Student: The target is a palmitoyl-protein hydrolase from Bilateria, possibly just one domain of it.

Target sequence: MCFYIYIFSPFSIDKISKVTSPVLVIHGTEDEVIDFSHGLALYERCQRPVEPLWVEGAGHNDVELYGQYLERLKQFVAHEIVNL

Starting nanobody, with both chains numbered sequentially: QVQLQESGGGLVQAGGSLRLSCAASGSISSPDLMGWYRQAPGKQRELLASIYSDKYKRYADSVKDRFTISRDNAKNTVYLQINSLKPEDTAVYYCNSKVLLSYGGREDYWGQGTQVTVSS

This is the structural model for those sequences.
Amino acid sequence: MCFYIYIFSPFSIDKISKVTSPVLVIHGTEDEVIDFSHGLALYERCQRPVEPLWVEGAGHNDVELYGQYLERLKQFVAHEIVNL
Amino acid sequence: QVQLQESGGGLVQAGGSLRLSCAASGSISSPDLMGWYRQAPGKQRELLASIYSDKYKRYADSVKDRFTISRDNAKNTVYLQINSLKPEDTAVYYCNSKVLLSYGGREDYWGQGTQVTVSS
Repeated sequence: MCFYIYIFSPFSIDKISKVTSPVLVIHGTEDEVIDFSHGLALYERCQRPVEPLWVEGAGHNDVELYGQYLERLKQFVAHEIVNL
Repeated sequence: QVQLQESGGGLVQAGGSLRLSCAASGSISSPDLMGWYRQAPGKQRELLASIYSDKYKRYADSVKDRFTISRDNAKNTVYLQINSLKPEDTAVYYCNSKVLLSYGGREDYWGQGTQVTVSS
């Protein structure tokens, strides 16, 4: 199953290096709850990243309102189904 | 394959500055992660700064006020400006490139390193 990560704590960075499945990192560039730099750190640390989605202008709770969020999730899911 | 060549290290007095360069050659053209690390004798290699594309930068807390990463995509070169140098900054500085693989995952490429020595 595909999954994505909102970055909401420093603890997630310590665990991401143990994830062996493909990882899509999505983070809003204006996140005031979890700084955007944590999204970059997750991407830097994961074993099997795919191209990340940096949602320009999005904050912590509104990334899901951007059209590019749903489109990127569809692409990620479709790609993983094809490669099963 | 990607080859990385660091330059710009040397001996400098405390308070001084250096500009490190990392020229990349080979099949690297994608907007992916490049970064600078350092390793002092007896210590683990530590990330100092990274840049995604030419836009999104991240710094270690210990250096964020003194170091600046930048990238010239036309020259396929990443720079690290290191200012207000202290003796504890003495280390070998390494350039790294993380290249995204087609089916997920990443391959790391490292340069040979450049020595920075800061005298008191």

All structures and binding changes here are computed predictions, unconfirmed by measurement.

Does changing the binder's Pro31 to Tyr and Ser102 to Gly reduce binding to the target?

Tutor: No, predicted binding holds. Position 31, in CDR1, makes no lasting target contact with either side chain, and Ser102, in CDR3, only grazes target His79. Binder Asp32 loses its hydrogen bond to target Tyr43, and binder Tyr56 its contact with target Leu40, at no apparent net cost. The starting design remains the parent sequence.

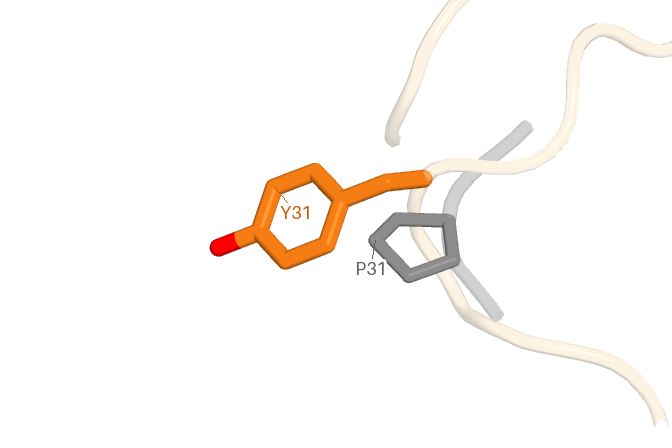
Pro31 to Tyr, with the old side chain gray and the new one orange; target residues, blue in close-ups, are too distant to appear here. Here and below, any dashes link polar atoms that lie close in one sampled model; the description keeps to bonds found in a majority of the models.

Student: Would Arg58 to Trp with Tyr103 to Lys be a step backward for this binder?

Tutor: Yes, predicted binding worsens greatly. In the parent sequence, Arg58 in CDR2 lies against target Ser37, Leu40 and Ala41 and forms a salt bridge with Glu44, while the backbone of binder Tyr103 hydrogen-bonds to target Arg48. The variant has no reliable bound model, and neither change can be blamed individually.

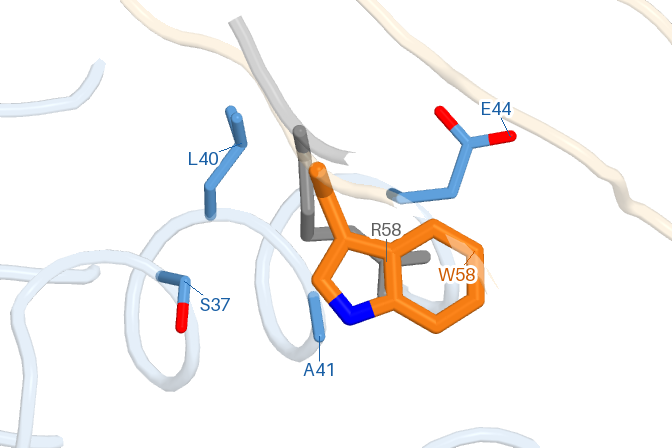
Arg58 to Trp, beside target Ser37, Leu40, Ala41 and Glu44.

Student: I'm thinking about Ser50 to Leu and Gly104 to Trp. Worth it?

Tutor: Probably, yes. A gain in binding is predicted. In CDR2, Ser50's hydrogen bond to target Glu44 gives way to leucine packing against target Leu40 and Glu44. In CDR3, where glycine hardly reaches the surface, Trp104 rests on target Val50 and His79 and hydrogen-bonds to the latter.

The binder also shifts, bringing its framework residues Tyr37 and Leu47 onto target Glu44 and giving up some contacts with target Tyr43. Burying more surface plausibly helps, though each change's share is unknown. Both enter the parent sequence.

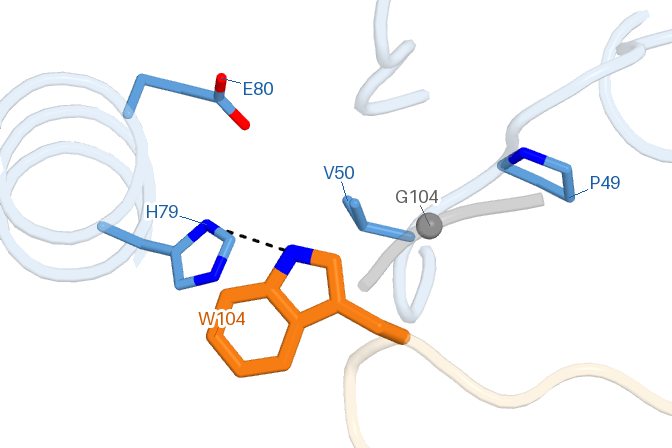
Gly104 to Trp, with target Pro49, Val50, His79 and Glu80.

Student: Does Arg106 to Tyr reduce binding?

Tutor: Yes, a large reduction is predicted. Arg106, in CDR3, lies along target Tyr43 and Pro49 and hydrogen-bonds to the Tyr43 backbone. With tyrosine, no convincing complex emerges. Arginine's long, flexible side chain suits donating hydrogen bonds to backbone carbonyls, and a rigid ring probably cannot reproduce that geometry.

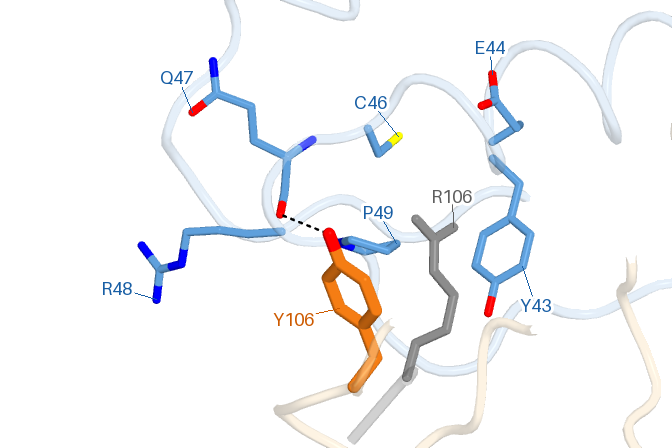
Arg106 to Tyr, near target Tyr43, Glu44, Cys46 and Pro49.

Student: Would Leu50 to Lys with Tyr103 to Asn be a step backward?

Tutor: Yes, modelled binding worsens sharply. Leu50 covers target Leu40 and Glu44, while binder Tyr103 now sits against target Val50, Glu51 and Gln75 and pairs backbone to backbone with Glu51. The variant's placement is uncertain. Burying a lysine could be costly even near a glutamate, as could losing the ring's packing.

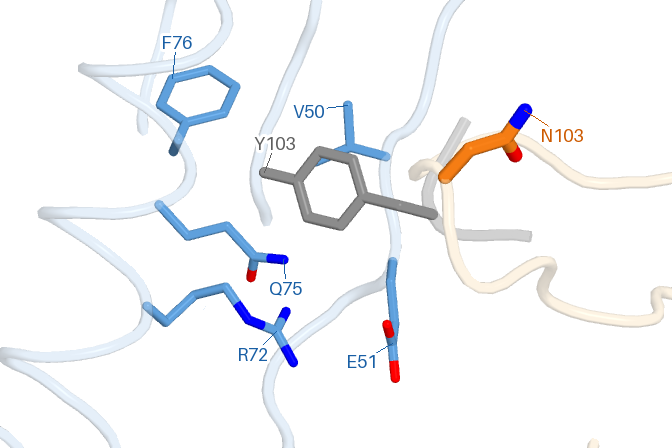
Tyr103 to Asn, overlaid on the parent's pose near target Val50, Glu51 and Gln75.

Student: How about Arg58 to His and Arg106 to Leu? Worth it?

Tutor: Probably not; binding is predicted to fall steeply, with no dependable pose. In the parent sequence, Arg58 hydrogen-bonds to target Ser37 and touches Ala41. Leucine at 106 cannot replace arginine's hydrogen bond to the target's Tyr43 backbone, which may explain the drop, although His58 could contribute.

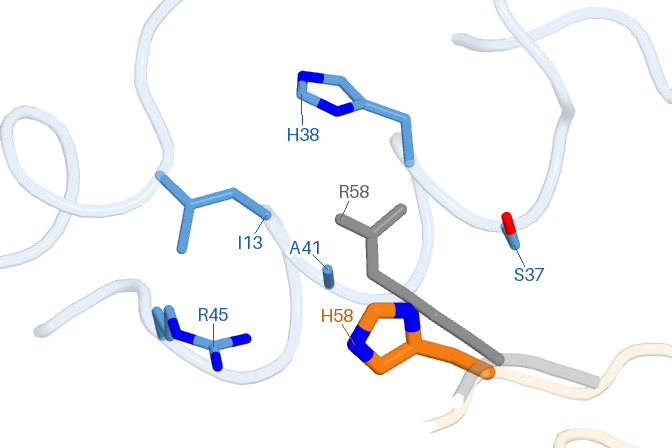
Arg58 to His, with target Ser37, His38, Ala41 and Arg45.

Student: Does Tyr52 to Arg with Arg106 to Lys reduce binding?

Tutor: Yes, it is expected to reduce it severely. Tyr52, in CDR2, rests on a hydrophobic patch of target Phe36, Leu40 and Trp54, an unlikely home for a charge. Lysine at 106 stays positive but lacks arginine's broad hydrogen-bonding tip. Either could be why the variant finds no clear position.

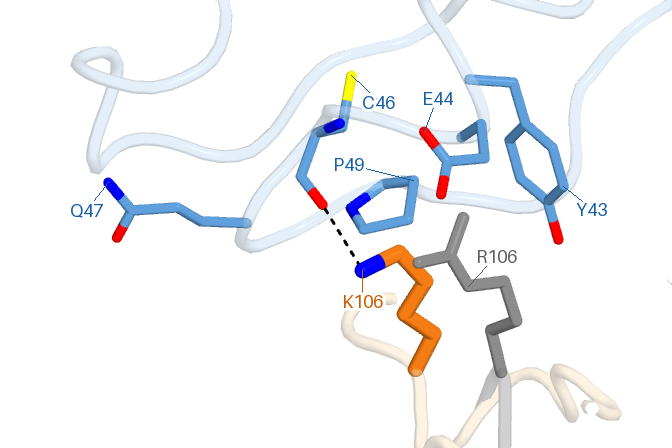
Arg106 to Lys, near target Tyr43, Glu44, Cys46 and Pro49.

Student: Would Tyr52 to Ala with Arg106 to Leu set the binder back?

Tutor: Yes, a long way, by prediction. Alanine removes the ring covering the target's hydrophobic patch, and leucine removes the group that bonds to the target's Tyr43 backbone. Both losses are plausible causes, but there is no trustworthy complex to inspect.

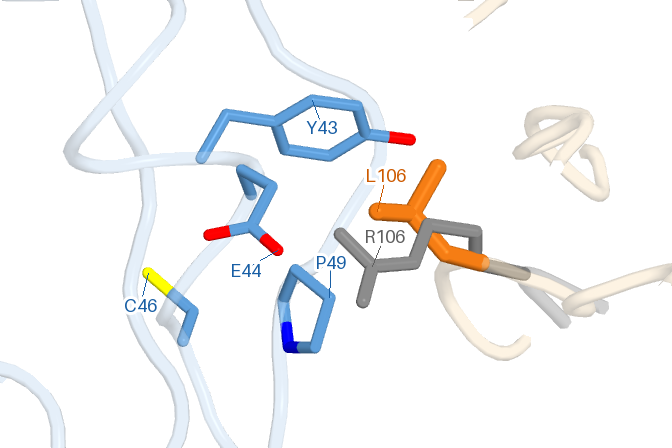
Arg106 to Leu, overlaid on the parent's pose beside target Tyr43, Glu44, Cys46 and Pro49.

Student: Is Leu33 to Gly with Tyr52 to Lys worth making?

Tutor: Probably not; predicted binding falls heavily, and the pose becomes uncertain. Leu33, in CDR1, leans on target Tyr43, and glycine has no side chain to do that. Lys52 would offer a charge where the parent sequence presents an aromatic ring to target Phe36, Leu40 and Trp54. Lost hydrophobic packing is a reasonable guess.

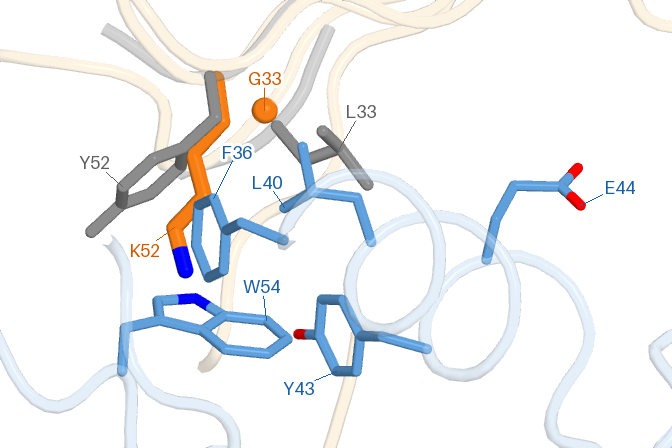
Leu33 to Gly and Tyr52 to Lys, overlaid on the parent's pose with target Phe36, Leu40, Tyr43 and Trp54.

Student: Does Leu50 to Arg with Tyr103 to Leu weaken binding?

Tutor: Yes, modelled binding is far weaker, with no settled pose. Arginine may be too bulky and polar for Leu50's place against target Leu40 and Glu44, and leucine may fit target Val50, Glu51 and Gln75 less well than tyrosine. Both variants with a positive residue at 50 also alter 103, so the cause stays ambiguous.

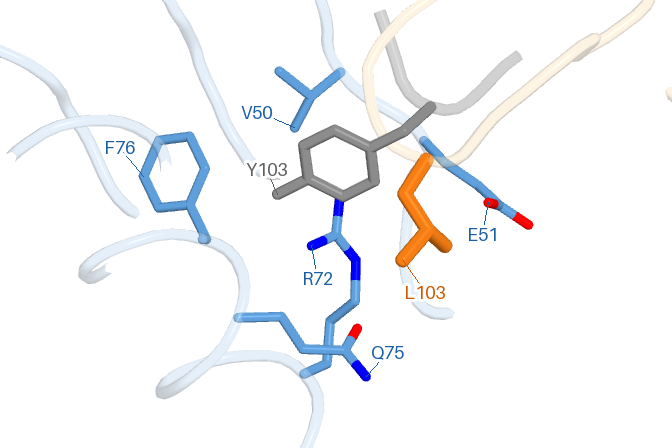
Tyr103 to Leu, with target Val50, Glu51, Arg72, Gln75 and Phe76.

Student: Would Tyr56 to Pro be a step backward?

Tutor: Yes, predicted binding worsens drastically. Tyr56, in CDR2, lies against target Thr29 and Phe36, and the proline variant cannot be placed with confidence. Proline removes the aromatic ring and constrains the backbone, so the damage may involve both packing and loop shape.

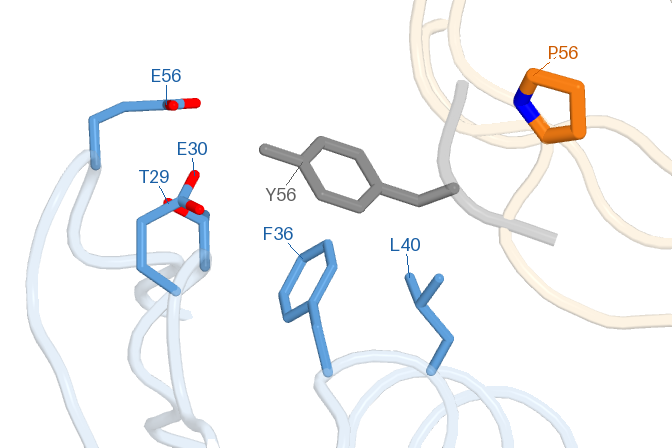
Tyr56 to Pro, near target Thr29, Glu30 and Phe36.

Student: I'm considering Leu33 to Ile and Tyr56 to Asp. Worth it?

Tutor: Probably not; a large fall in binding is predicted, leaving no reliable complex. Aspartate would replace the ring on target Thr29 and Phe36 with a negative charge near target Glu30 and Glu56, which could repel it. Isoleucine's different branching might also disturb the contact with target Tyr43.

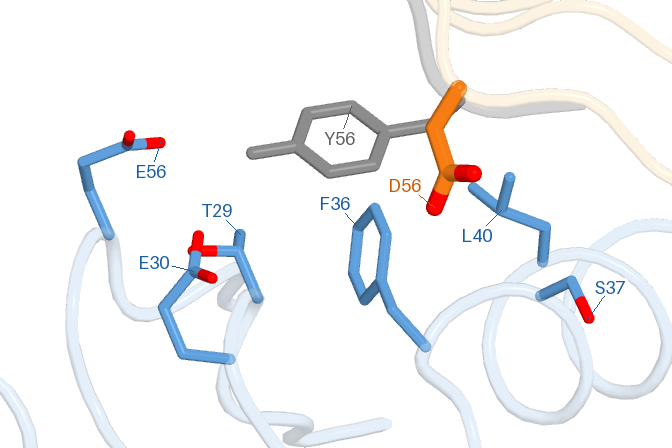
Tyr56 to Asp, overlaid on the parent's pose near target Thr29, Glu30, Phe36 and Glu56.

Student: Does Leu100 to His reduce binding?

Tutor: No, it is predicted to increase it. Leu100, in CDR3, contacts only target Glu51. Histidine nestles against target Tyr43, Val50 and Glu51, hydrogen-bonding to Tyr43 and the Val50 backbone. A ring that both packs and hydrogen-bonds seems to suit this partly polar site. Elsewhere, binder Arg106 gains a bond to the target's Glu44 backbone, and binder Arg58 loses one to the target's Ser37 side chain. His100 joins the parent sequence.

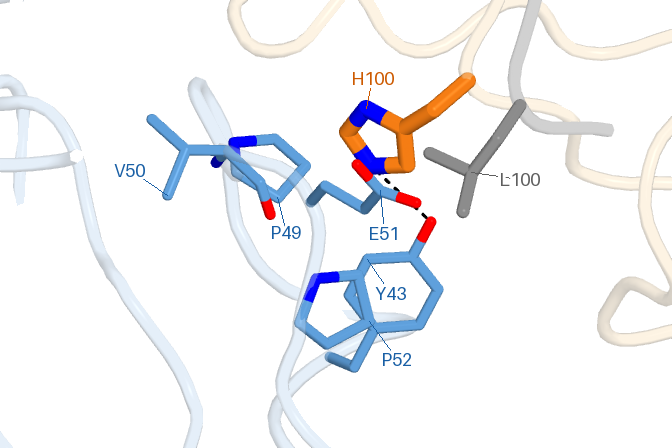
Leu100 to His, among target Tyr43, Pro49, Val50, Glu51 and Pro52.

Student: Would Tyr56 to Thr with Arg58 to Gln be a step backward?

Tutor: Yes, computed binding worsens. In this parent sequence, Tyr56 hydrogen-bonds to target Thr29 and Glu30; threonine touches target Phe36, Ser37 and Leu40 but makes neither bond. Gln58 keeps contact with target Ala41 but loses arginine's packing and backbone bond at target Ser37. Shorter side chains apparently leave these polar partners out of reach.

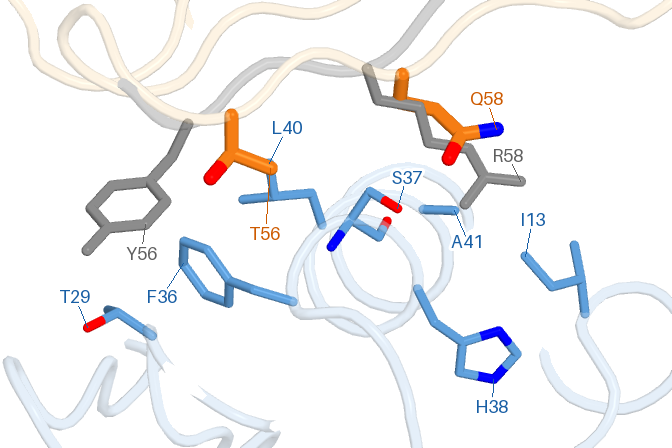
Tyr56 to Thr and Arg58 to Gln, with target Thr29, Phe36, Ser37, Leu40 and Ala41.

Student: What about Arg58 to Lys alone? Worth it?

Tutor: Not for binding; little change is expected. Lysine still lies against target Ser37 and Ala41, without the hydrogen bond to the Ser37 backbone. That suggests the bond matters little as long as this part of the helix stays covered. The parent sequence keeps Arg58.

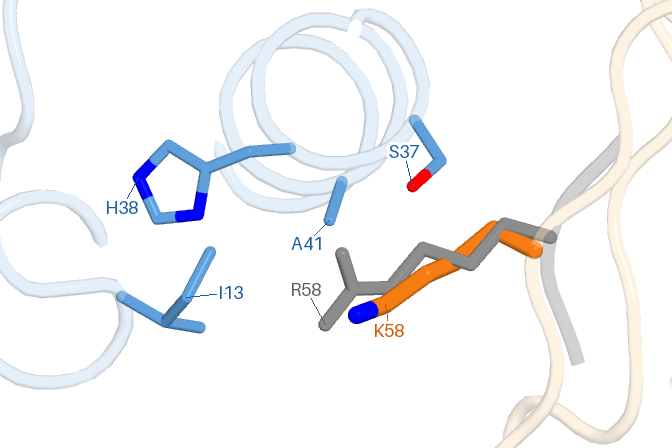
Arg58 to Lys, beside target Ile13, Ser37, His38 and Ala41.

Student: Does His100 to Gly with Arg106 to Tyr reduce binding?

Tutor: Yes, predicted binding drops sharply, and no credible pose remains. Both original residues grip target Tyr43, with His100 bonding to its side chain and Arg106 to its backbone. Tyr106 alone already gives a large predicted loss, so this says little about the glycine.

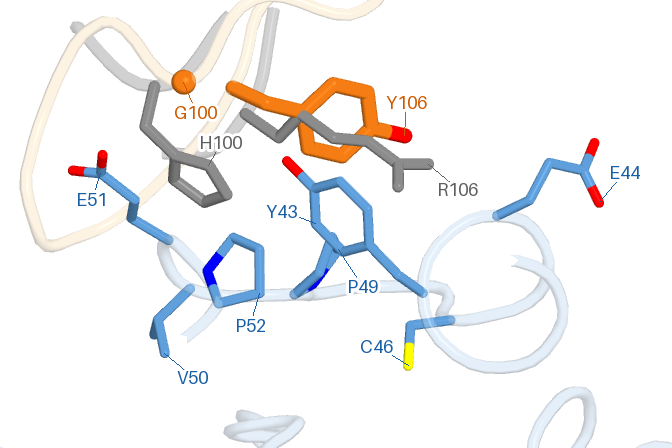
His100 to Gly and Arg106 to Tyr, around target Tyr43, Glu44, Pro49, Val50 and Glu51.

Student: Would Arg58 to Trp with Tyr103 to Arg be a step backward?

Tutor: No, a predicted step forward. Trp58 covers target Ser37 and Ala41 without arginine's hydrogen bond. Arg103 gives up tyrosine's contacts with target Val50, Phe76 and His79, but keeps the backbone pairing with target Glu51 and adds a salt bridge to it, plus a hydrogen bond to target Gln75. These may outweigh the nearby like charge of target Arg72, though neither change is isolated. Both enter the parent sequence.

Trp58 also appears in the much poorer variant with Lys103, so its partner at 103 or the intervening changes presumably matter.

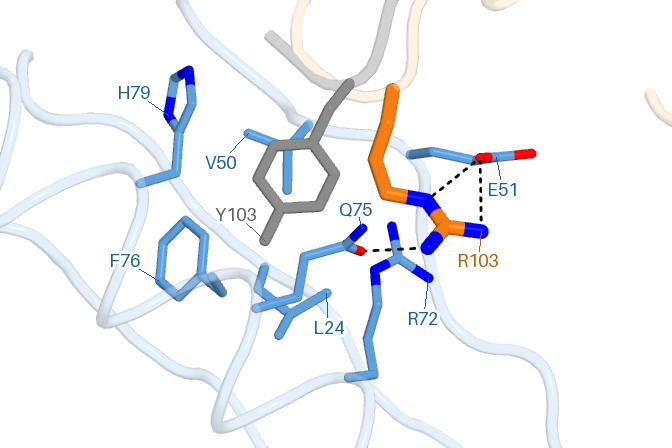
Tyr103 to Arg, with target Val50, Glu51, Arg72, Gln75, Phe76 and His79.

Student: I'm thinking about His100 to Gly and Trp104 to Gly. Worth it?

Tutor: Probably not; binding is predicted to fall a long way. Gly100 merely brushes target Tyr43, losing histidine's packing and hydrogen bonds. Gly104 abandons tryptophan's patch of target Val50, Gln75, Phe76 and His79. Binder Arg103 also loses its hold on target Glu51, suggesting that one or both rings help position the loop.

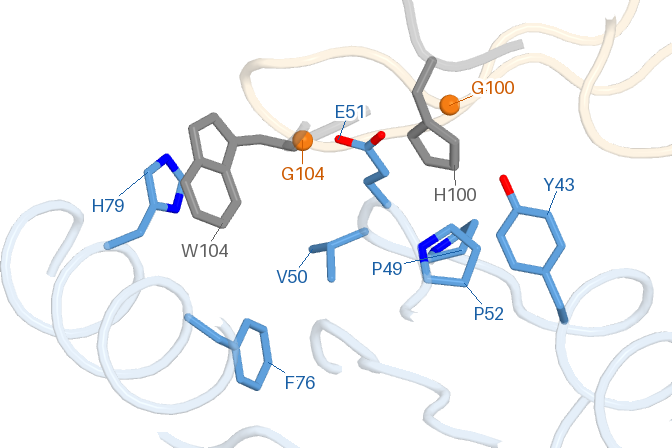
His100 to Gly and Trp104 to Gly, near target Tyr43, Val50, Glu51, Phe76 and His79.

Student: Does Tyr56 to Arg with Arg103 to His reduce binding?

Tutor: Yes, it reduces predicted binding. Arg56 keeps tyrosine's packing partners and forms salt bridges with target Glu30 and Glu56. However, binder Asp54 now sits near the like-charged target Glu56, and binder Tyr52 leaves target Phe36. His103 still hydrogen-bonds to target Glu51 but loses that salt bridge and the bond to target Gln75. The new charge pairs apparently do not cover these costs, and the parent sequence stays.

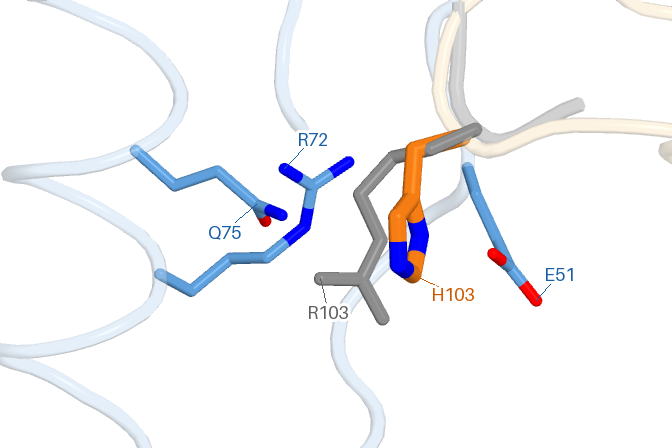
Arg103 to His, beside target Glu51, Arg72 and Gln75.

Student: Which design comes out best overall?

Tutor: The one carrying Ser50 to Leu, Arg58 to Trp, Leu100 to His, Tyr103 to Arg and Gly104 to Trp. It is predicted to bind far better than the start, with a confidently modelled interface.

Final sequence: QVQLQESGGGLVQAGGSLRLSCAASGSISSPDLMGWYRQAPGKQRELLALIYSDKYKWYADSVKDRFTISRDNAKNTVYLQINSLKPEDTAVYYCNSKVHLSRWGREDYWGQGTQVTVSS

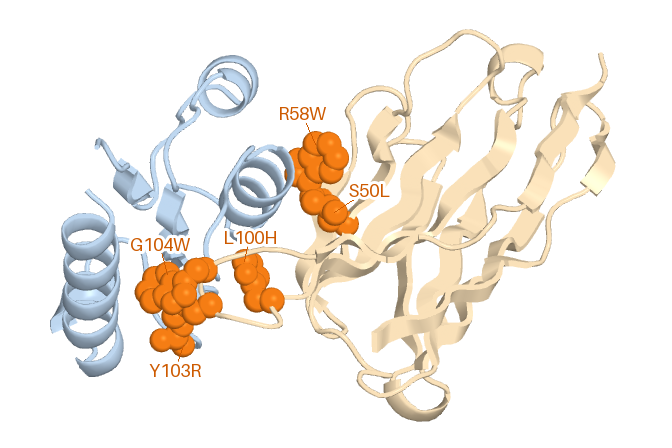
The final complex, with the target pale blue, the binder pale orange and side chains that differ from the start as orange spheres.

Student: So what does this target want from a binder?

Tutor: In CDR3, the predictions favor side chains that combine packing with polar bonds: His100 against target Tyr43 and Glu51, Arg103 paired with target Glu51, and Arg106 reaching the target backbone at Tyr43, Glu44 and Cys46. Beside them, a large ring at 104 covers target Val50, Phe76 and His79.

Along the target helix from Phe36 to Glu44, they favor hydrophobic and aromatic cover from binder Leu33, Leu50, Tyr52 and Tyr56, with framework Tyr37 and Leu47 meeting target Glu44. Binder position 58 is more permissive, accommodating arginine, lysine or, in the final setting, tryptophan.

Single changes give the clearest support for the binder's Tyr56, His100 and Arg106; the other preferences rest mainly on paired changes and contacts. The predictions argue against replacing Arg106, putting proline or aspartate at 56, adding positive charge at 50 or 52, and stripping 100 and 104 down to glycine.